# Nanobody design against a DUF6894 domain-containing protein

The target is a DUF6894 domain-containing protein from *Methylobacterium nodulans*.

Target sequence: MTDHIGRPFRAGPVMRTVGSSVAQRFYFDLTDGFTTIRDNEGVEAEDLADAVKQAEAALEEMRAAGELADFEEGWRLVIRTGADANLATIPIV

Starting nanobody (numbered sequentially along the chain): QVQLVESGGGLVQAGGSLRLSCAASGRTMGIIAMGWFRQAPGKEREFVAAIRLPGESTYYADSVKGRFTISRDNAKNTVYLQMNSLKPEDTAVYYCAASKSRKGDVPVPSEYNYWGQGTQVTVSS

Here is the predicted structure of the unmutated complex.
Amino acid sequence: MTDHIGRPFRAGPVMRTVGSSVAQRFYFDLTDGFTTIRDNEGVEAEDLADAVKQAEAALEEMRAAGELADFEEGWRLVIRTGADANLATIPIV
Amino acid sequence: QVQLVESGGGLVQAGGSLRLSCAASGRTMGIIAMGWFRQAPGKEREFVAAIRLPGESTYYADSVKGRFTISRDNAKNTVYLQMNSLKPEDTAVYYCAASKSRKGDVPVPSEYNYWGQGTQVTVSS
């Protein structure tokens, strides 16, 4: 189960301090594939899973405030880092 | 939930220049327009200039065209209003505004969801 070296991608003992913040900055762009509203501020998150939770919370807050009413089908939130690679997509409608 | 903070106002002689800044913070996701309105004592708040996303289209009131330039810093949620050839008639409190309304009309104040507290611009003759 545990290898002799604490390699970061094996299911072995955690060799690093719990709660160490190596926060990354993720950006939540809104797009329908033709039009993109680029997020210039972003959020700090520990990893992609945390970024997804934050994006879902942000969408729910926008929905509750009525700020998503103008969006048609096909609009989505795209999560990226500073590079433009699409890491996750969350439908808005 | 969006905070807008204006800066750069002050006293300037006619013919002079000022540059206003507006920094947006908080829940800025979905902001599709940022702009400037102004209000002189005893007058209605009036549109000055705005940038609308995507494409960064710019819009100006006729009274400021050719003298004022609005711009945006893509690396920051900040817009600027460069005001040149200032006249005493430009004296007003300048308010930054932001909208998340995709279909709203740009010069209409009710289409802007968030407002700054304003910065005073005074142009003396």
């Amino acid at each position: 189960m545990t290898d002799h070296i604490g390699r970061p991608f094996r299911a072995g003992p955690v060799m690093r301090t719990v709660g160490s913040s190596v926060a990354q900055r993720f950006y939540f762009d809104l797009t329908d594939g033709f039009t993109t509203i680029r997020d210039n501020e972003g959020v700090e998150a520990e990893d992609l899973a945390d970024a997804v939770k934050q994006a879902e919370a942000a969408l729910e807050e926008m929905r509750a405030a009525g700020e998503l009413a103008d969006f048609e089908e096909g609009w989505r939130l795209v999560i990226r880092t500073g590079a433009d690679a699409n890491l996750a997509t969350i439908p808005i409608v | 939930q969006v905070q807008l903070v204006e800066s750069g106002g002050g006293l300037v002689q006619a013919g002079g220049s000022l540059r206003l800044s507006c920094a947006a913070s908080g829940r800025t996701m979905g902001i599709i327009a940022m702009g400037w309105f102004r209000q002189a004592p005893g007058k209605e708040r009036e549109f000055v200039a705005a940038i609308r996303l995507p494409g960064e289209s710019t819009y100006y009131a006729d009274s400021v065209k050719g003298r004022f330039t609005i711009s945006r810093d893509n690396a920051k949620n900040t817009v600027y209003l460069q005001m040149n050839s200032l006249k005493p008639e430009d004296t007003a409190v300048y308010y930054c505004a932001a909208s998340k309304s995709r279909k709203g009309d740009v010069p209409v104040p009710s289409e802007y969801n968030y407002w700054g507290q304003g910065t005073q611009v005074t142009v003396s003759s």

All structures and binding outcomes described here were predicted by computation, and none was measured in an assay.

## 1. R27L/S101R

R27L/S101R outperformed the starting design in silico and became the incumbent. In CDR1, leucine gave up a salt bridge to target E61 but spread its packing to A58 and M62 on the same helix. In CDR3, arginine only grazed target D70, to which serine had hydrogen-bonded. Broader nonpolar contact may have outweighed the lost bonds.

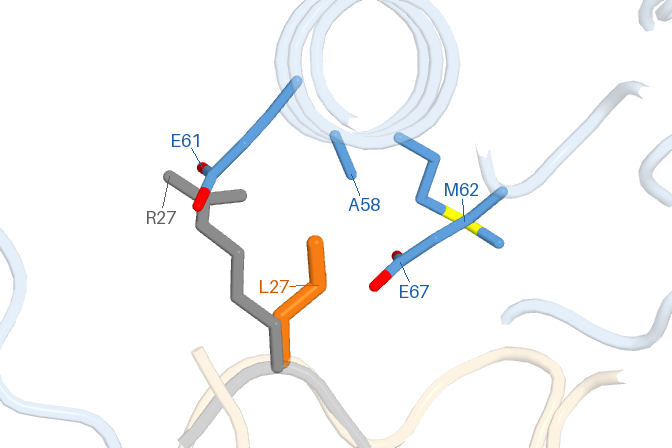
R27L near target A58, E61 and M62, with the old binder overlaid on the new pose (old side chain gray, new orange, target blue). Dashes in these pictures mark polar contacts in a single prediction; some don't hold up in repeat predictions, and the text doesn't count them.

## 2. G26H/G30M

G26H/G30M, both in CDR1, came out far behind in the prediction and could not be placed reliably. G26 had brushed target E41, and G30 target L30, I37 and M62. Larger residues may have crowded the interface or restricted the loop's backbone.

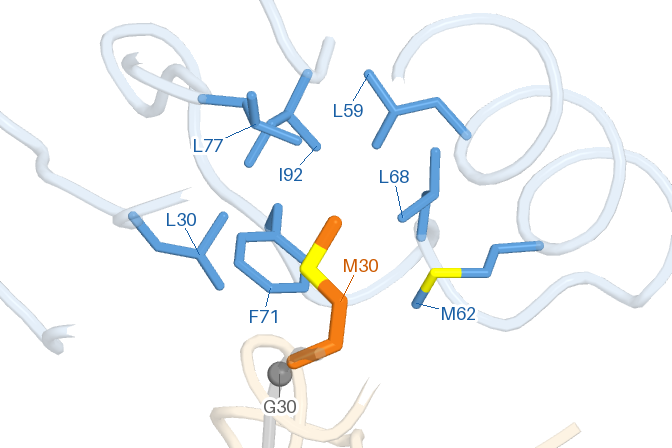
G30M with target L30, L59, M62 and F71.

## 3. L27H/P54Y

L27H/P54Y underperformed the incumbent in silico, and its binding mode was uncertain. Polar histidine replaced the leucine lying against the target helix, while bulky tyrosine replaced a rigid CDR2 proline resting on target T35. Either could have disturbed the fit.

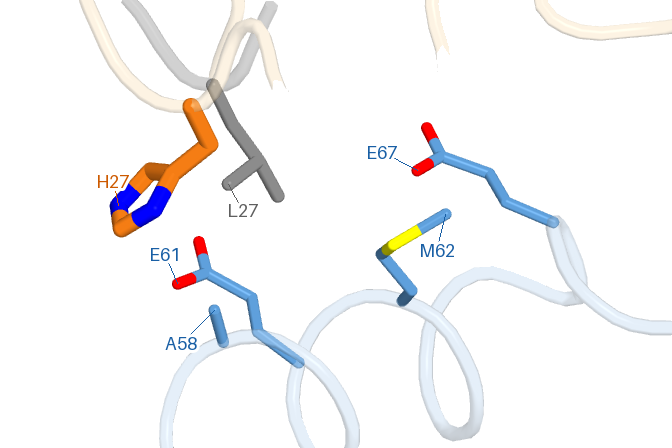
L27H beside target A58, E61 and M62.

## 4. P54L/Y114V

With P54L/Y114V the modelled interface deteriorated, leaving no dependable pose. Leucine lacked the ring that had met target T35, and valine in CDR3 could not reproduce tyrosine's hydrogen bond to target E67.

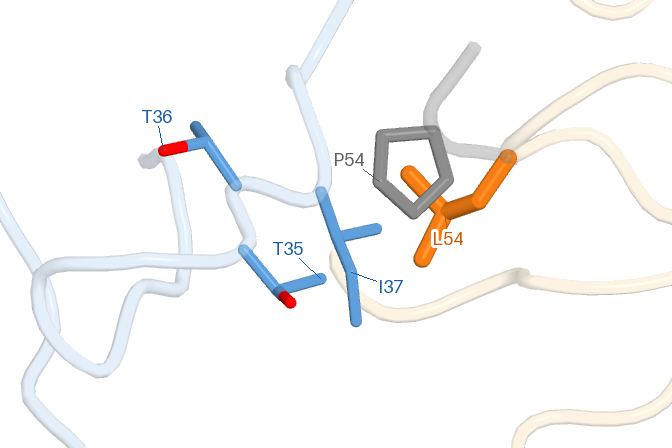
P54L near target T35, T36 and I37.

## 5. G30N/R101T

G30N/R101T was expected to hurt binding, and its placement was unresolved. Asparagine brought a polar group toward target L30, I37 and M62, while threonine removed a positive charge near target D70. Both were plausible liabilities.

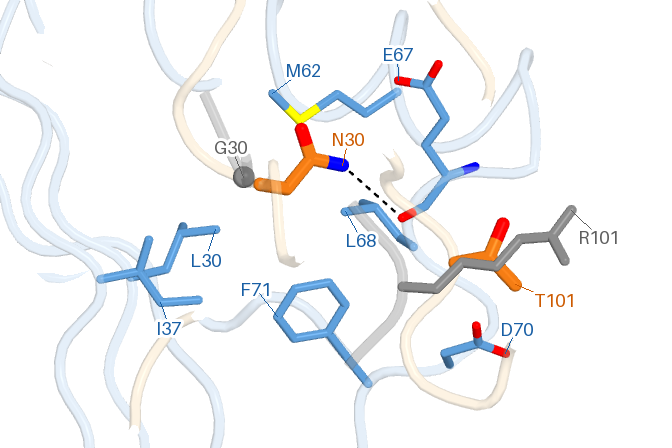
G30N and R101T with target L30, I37, M62 and D70.

## 6. R102L/V108D

The CDR3 mutant R102L/V108D came out behind in the prediction, without a trustworthy pose. R102 had hydrogen-bonded to target D70, lain against F71 and W75, and formed a salt bridge with E72. V108 had no lasting target contact, but aspartate added negative charge to a loop that bound acidic residues.

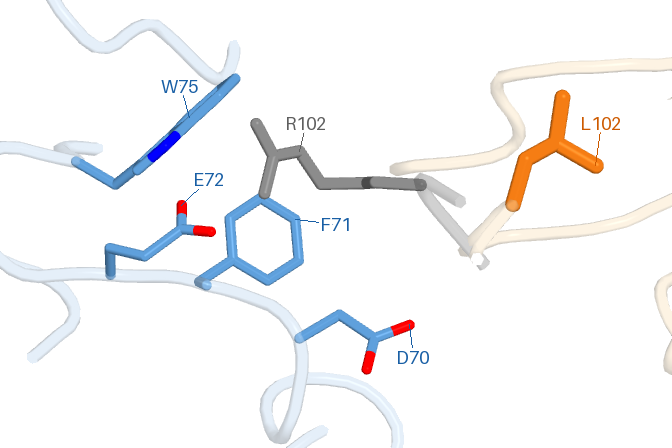
R102L laid onto the earlier design's pose, with target D70, F71, E72 and W75.

## 7. K100R/R102L

The modelled interface improved with K100R/R102L, making this CDR3 mutant the incumbent. R100 kept lysine's salt bridge to target E67 and also reached M62. L102 lost the E72 salt bridge and one hydrogen bond, but retained its backbone bond to D70 and nestled against D70, F71 and W75.

Binder K103 gained a backbone hydrogen bond to target D70. In CDR1, M29 traded target L30 for D39, and L27 lost its packing on target E61. Because R102L was tolerated here, V108D became the likelier cause of the previous setback.

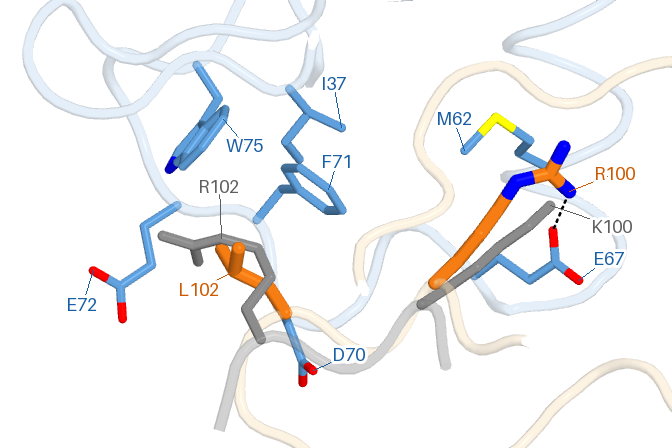
K100R and R102L among target M62, E67, D70, F71 and W75.

## 8. G30Y/K103Y

G30Y/K103Y underperformed badly in silico, and no convincing complex emerged. One tyrosine introduced a large ring where CDR1 passed target L30 and I37. The other removed the CDR3 charge that had paired with target E72.

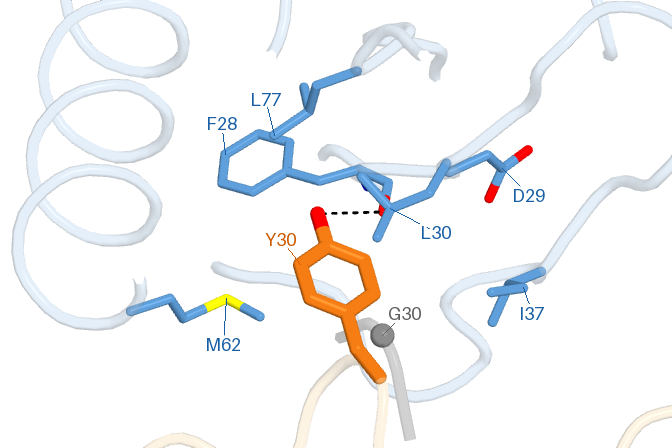
G30Y near target F28, L30, I37 and M62.

## 9. L27R/L102R

L27R/L102R, which restored two original arginines, came out behind in the prediction. R27 regained its salt bridge to target E61, and R102 its bridge to E72, while no longer packing against D70. Extra ion pairs were thus not enough, perhaps because exposed charges give up favorable interactions with water on pairing.

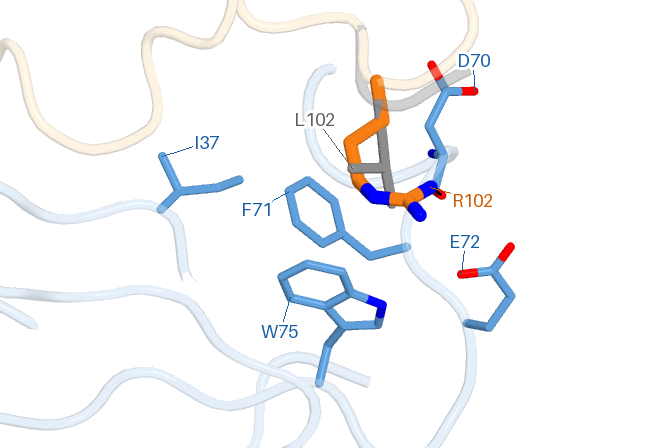
L102R with target D70, F71, E72 and W75.

## 10. L27G/G30L

The modelled interface deteriorated sharply with L27G/G30L. Glycine lost the contact with target A58 but made a backbone hydrogen bond to E41, and the new leucine touched target L30 and M62. Meanwhile binder M29 lost target M62 and L77, and binder I32 lost target I37. CDR1 appeared to have shifted, gaining contacts at the expense of more valuable ones.

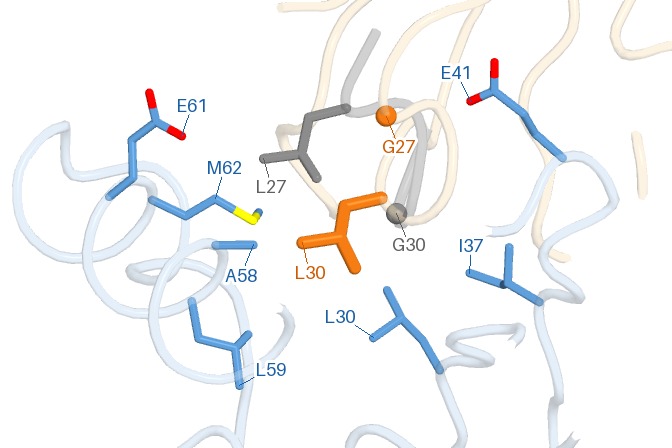
L27G and G30L with target L30, E41, A58 and M62.

## 11. I32V/R100I

I32V/R100I was expected to hurt binding severely and gave no reliable pose. Valine shortened the CDR1 side chain that met target I37, and isoleucine could not form the salt bridge from CDR3 to target E67.

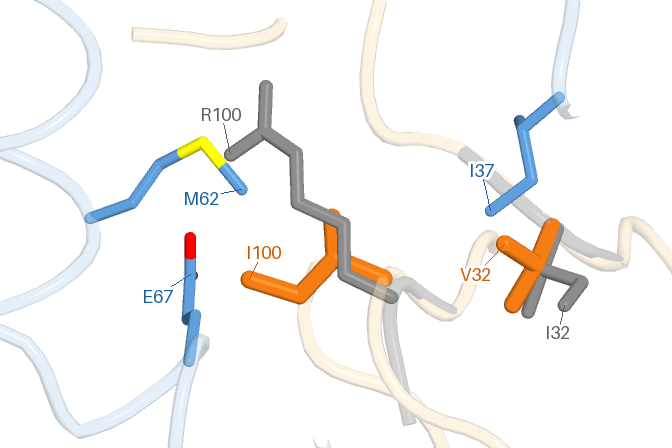
I32V and R100I laid onto the earlier design's pose, with target I37, M62 and E67.

## 12. G30S/Y114A

G30S/Y114A fell far behind in the prediction, its orientation left in doubt. Alanine removed both the ring and the hydroxyl that had engaged target E67. Even serine may have been too large near target L30 and I37, although the two effects could not be separated.

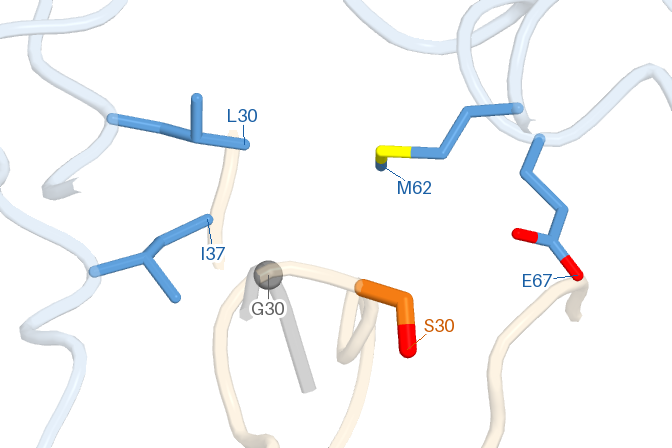
G30S near target L30, I37 and M62.

## 13. L27Y/L102M

L27Y/L102M underperformed by a wide margin in silico. Tyrosine kept target A58 and added V43, while methionine preserved leucine's contacts with target D70, F71 and W75. The contacts did not explain the drop.

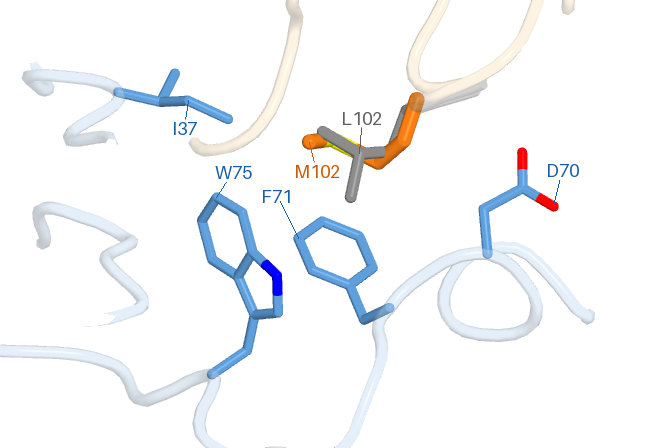
L102M with target D70, F71 and W75.

## 14. L27R/M29F

L27R/M29F came out ahead in the prediction and became the incumbent. R27 touched target A58 and recovered the E61 salt bridge. Also in CDR1, F29 retained methionine's contacts with target F28, D39, A58, M62 and L77, and exchanged L59 for L30. In CDR3, R101 settled against target D70, while R100 lost its packing on E67.

A rigid aromatic ring plausibly suited the largely hydrophobic pocket between the target's helix and strands. L27R had also appeared in mutant 9, so its value could not be judged apart from the accompanying replacement.

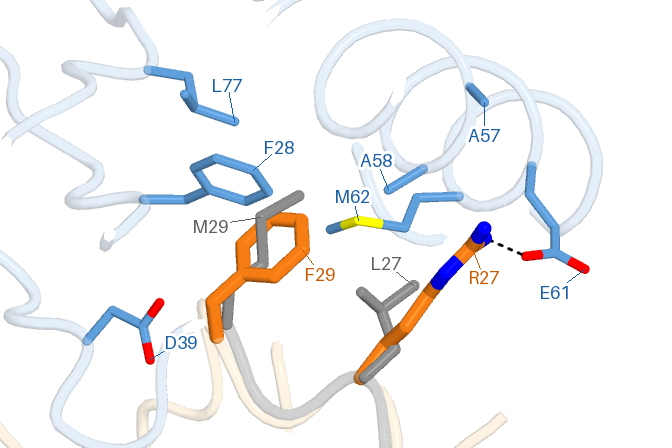
L27R and M29F among target F28, A58, E61, M62 and L77.

## 15. R27W/I32L

With R27W/I32L the modelled interface deteriorated greatly, and the pose became uncertain. Tryptophan put a bulky, neutral ring in place of the charge paired with target E61. Leucine altered the branching of the side chain against target I37.

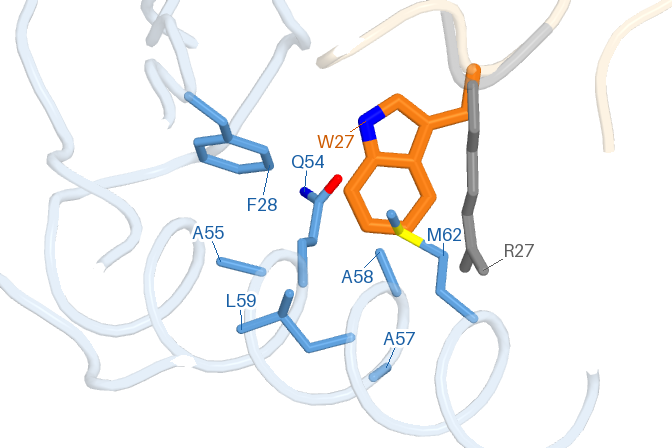
R27W laid onto the earlier design's pose, near target A57, A58 and M62.

## 16. I31T/L102F

I31T/L102F was expected to hurt binding substantially. In CDR1, threonine skimmed target I37 just as isoleucine had. F102 kept target F71 and W75 and reached I37, but lost both its packing and its backbone hydrogen bond with D70. Binder R101 also lost its salt bridge to target D70, and P54 left target T35. The larger ring may have displaced CDR3.

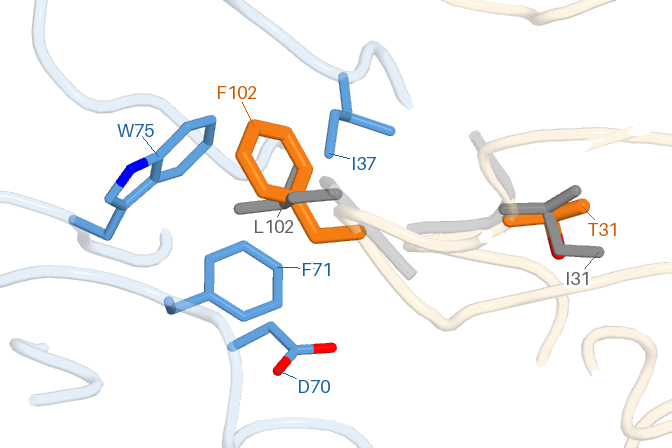
I31T and L102F with target I37, D70, F71 and W75.

## 17. G55D/P107Y

G55D/P107Y outperformed the incumbent in silico and replaced it. Neither position 55 in CDR2 nor position 107 in CDR3 touched the target consistently, before or after. The contacts left the gain unexplained, though an effect on loop shape was possible.

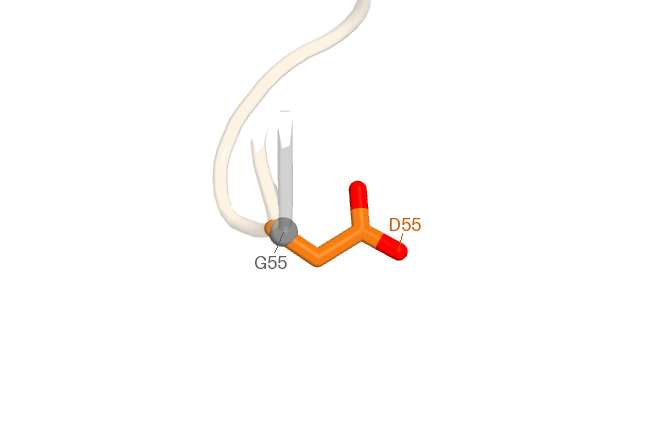
G55D, with no target residue close enough to be drawn.

## The final design and what the target favors

Mutant 17 was the best design overall and came out far ahead of the start, with a confidently predicted interface. It carried M29F/G55D/K100R/S101R/R102L/P107Y, position 27 having returned to arginine.

Final nanobody: QVQLVESGGGLVQAGGSLRLSCAASGRTFGIIAMGWFRQAPGKEREFVAAIRLPDESTYYADSVKGRFTISRDNAKNTVYLQMNSLKPEDTAVYYCAASRRLKGDVYVPSEYNYWGQGTQVTVSS

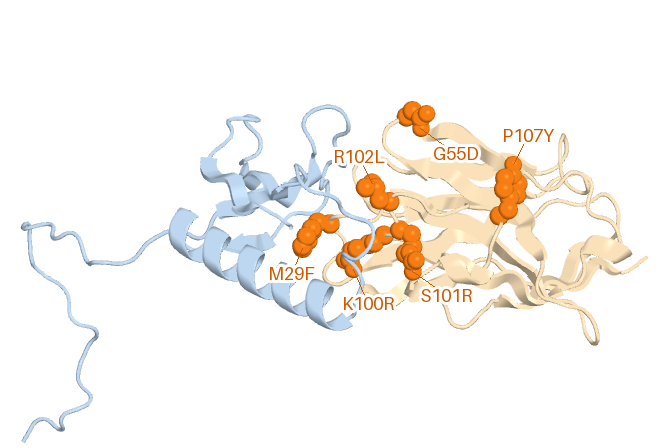
The final complex, with the target pale blue, the binder pale orange and side chains that differ from the start as orange spheres.

The predictions favored two hydrophobic anchors. One was phenylalanine at binder position 29, in the pocket formed by target F28, L30, A58, M62 and L77. The other was leucine at 102, against target F71 and W75, with its backbone bonded to D70. Smaller contacts joined binder I32 and P54 to target I37 and T35.

Around these anchors, the predictions favored positive charges facing the target's acidic residues: binder R27, R100, R101 and K103 paired with E61, E67, D70 and E72, respectively. Binder Y114, T28 and framework N74 added hydrogen bonds to target E67, E41 and N40.

Every replacement came paired with another, so the cautions are inferences. The predictions favored keeping G30, I32, P54 and Y114, and avoiding aromatic rings at 27, methionine or phenylalanine at 102, aspartate at 108, and loss of positive charge at 100, 101 or 103.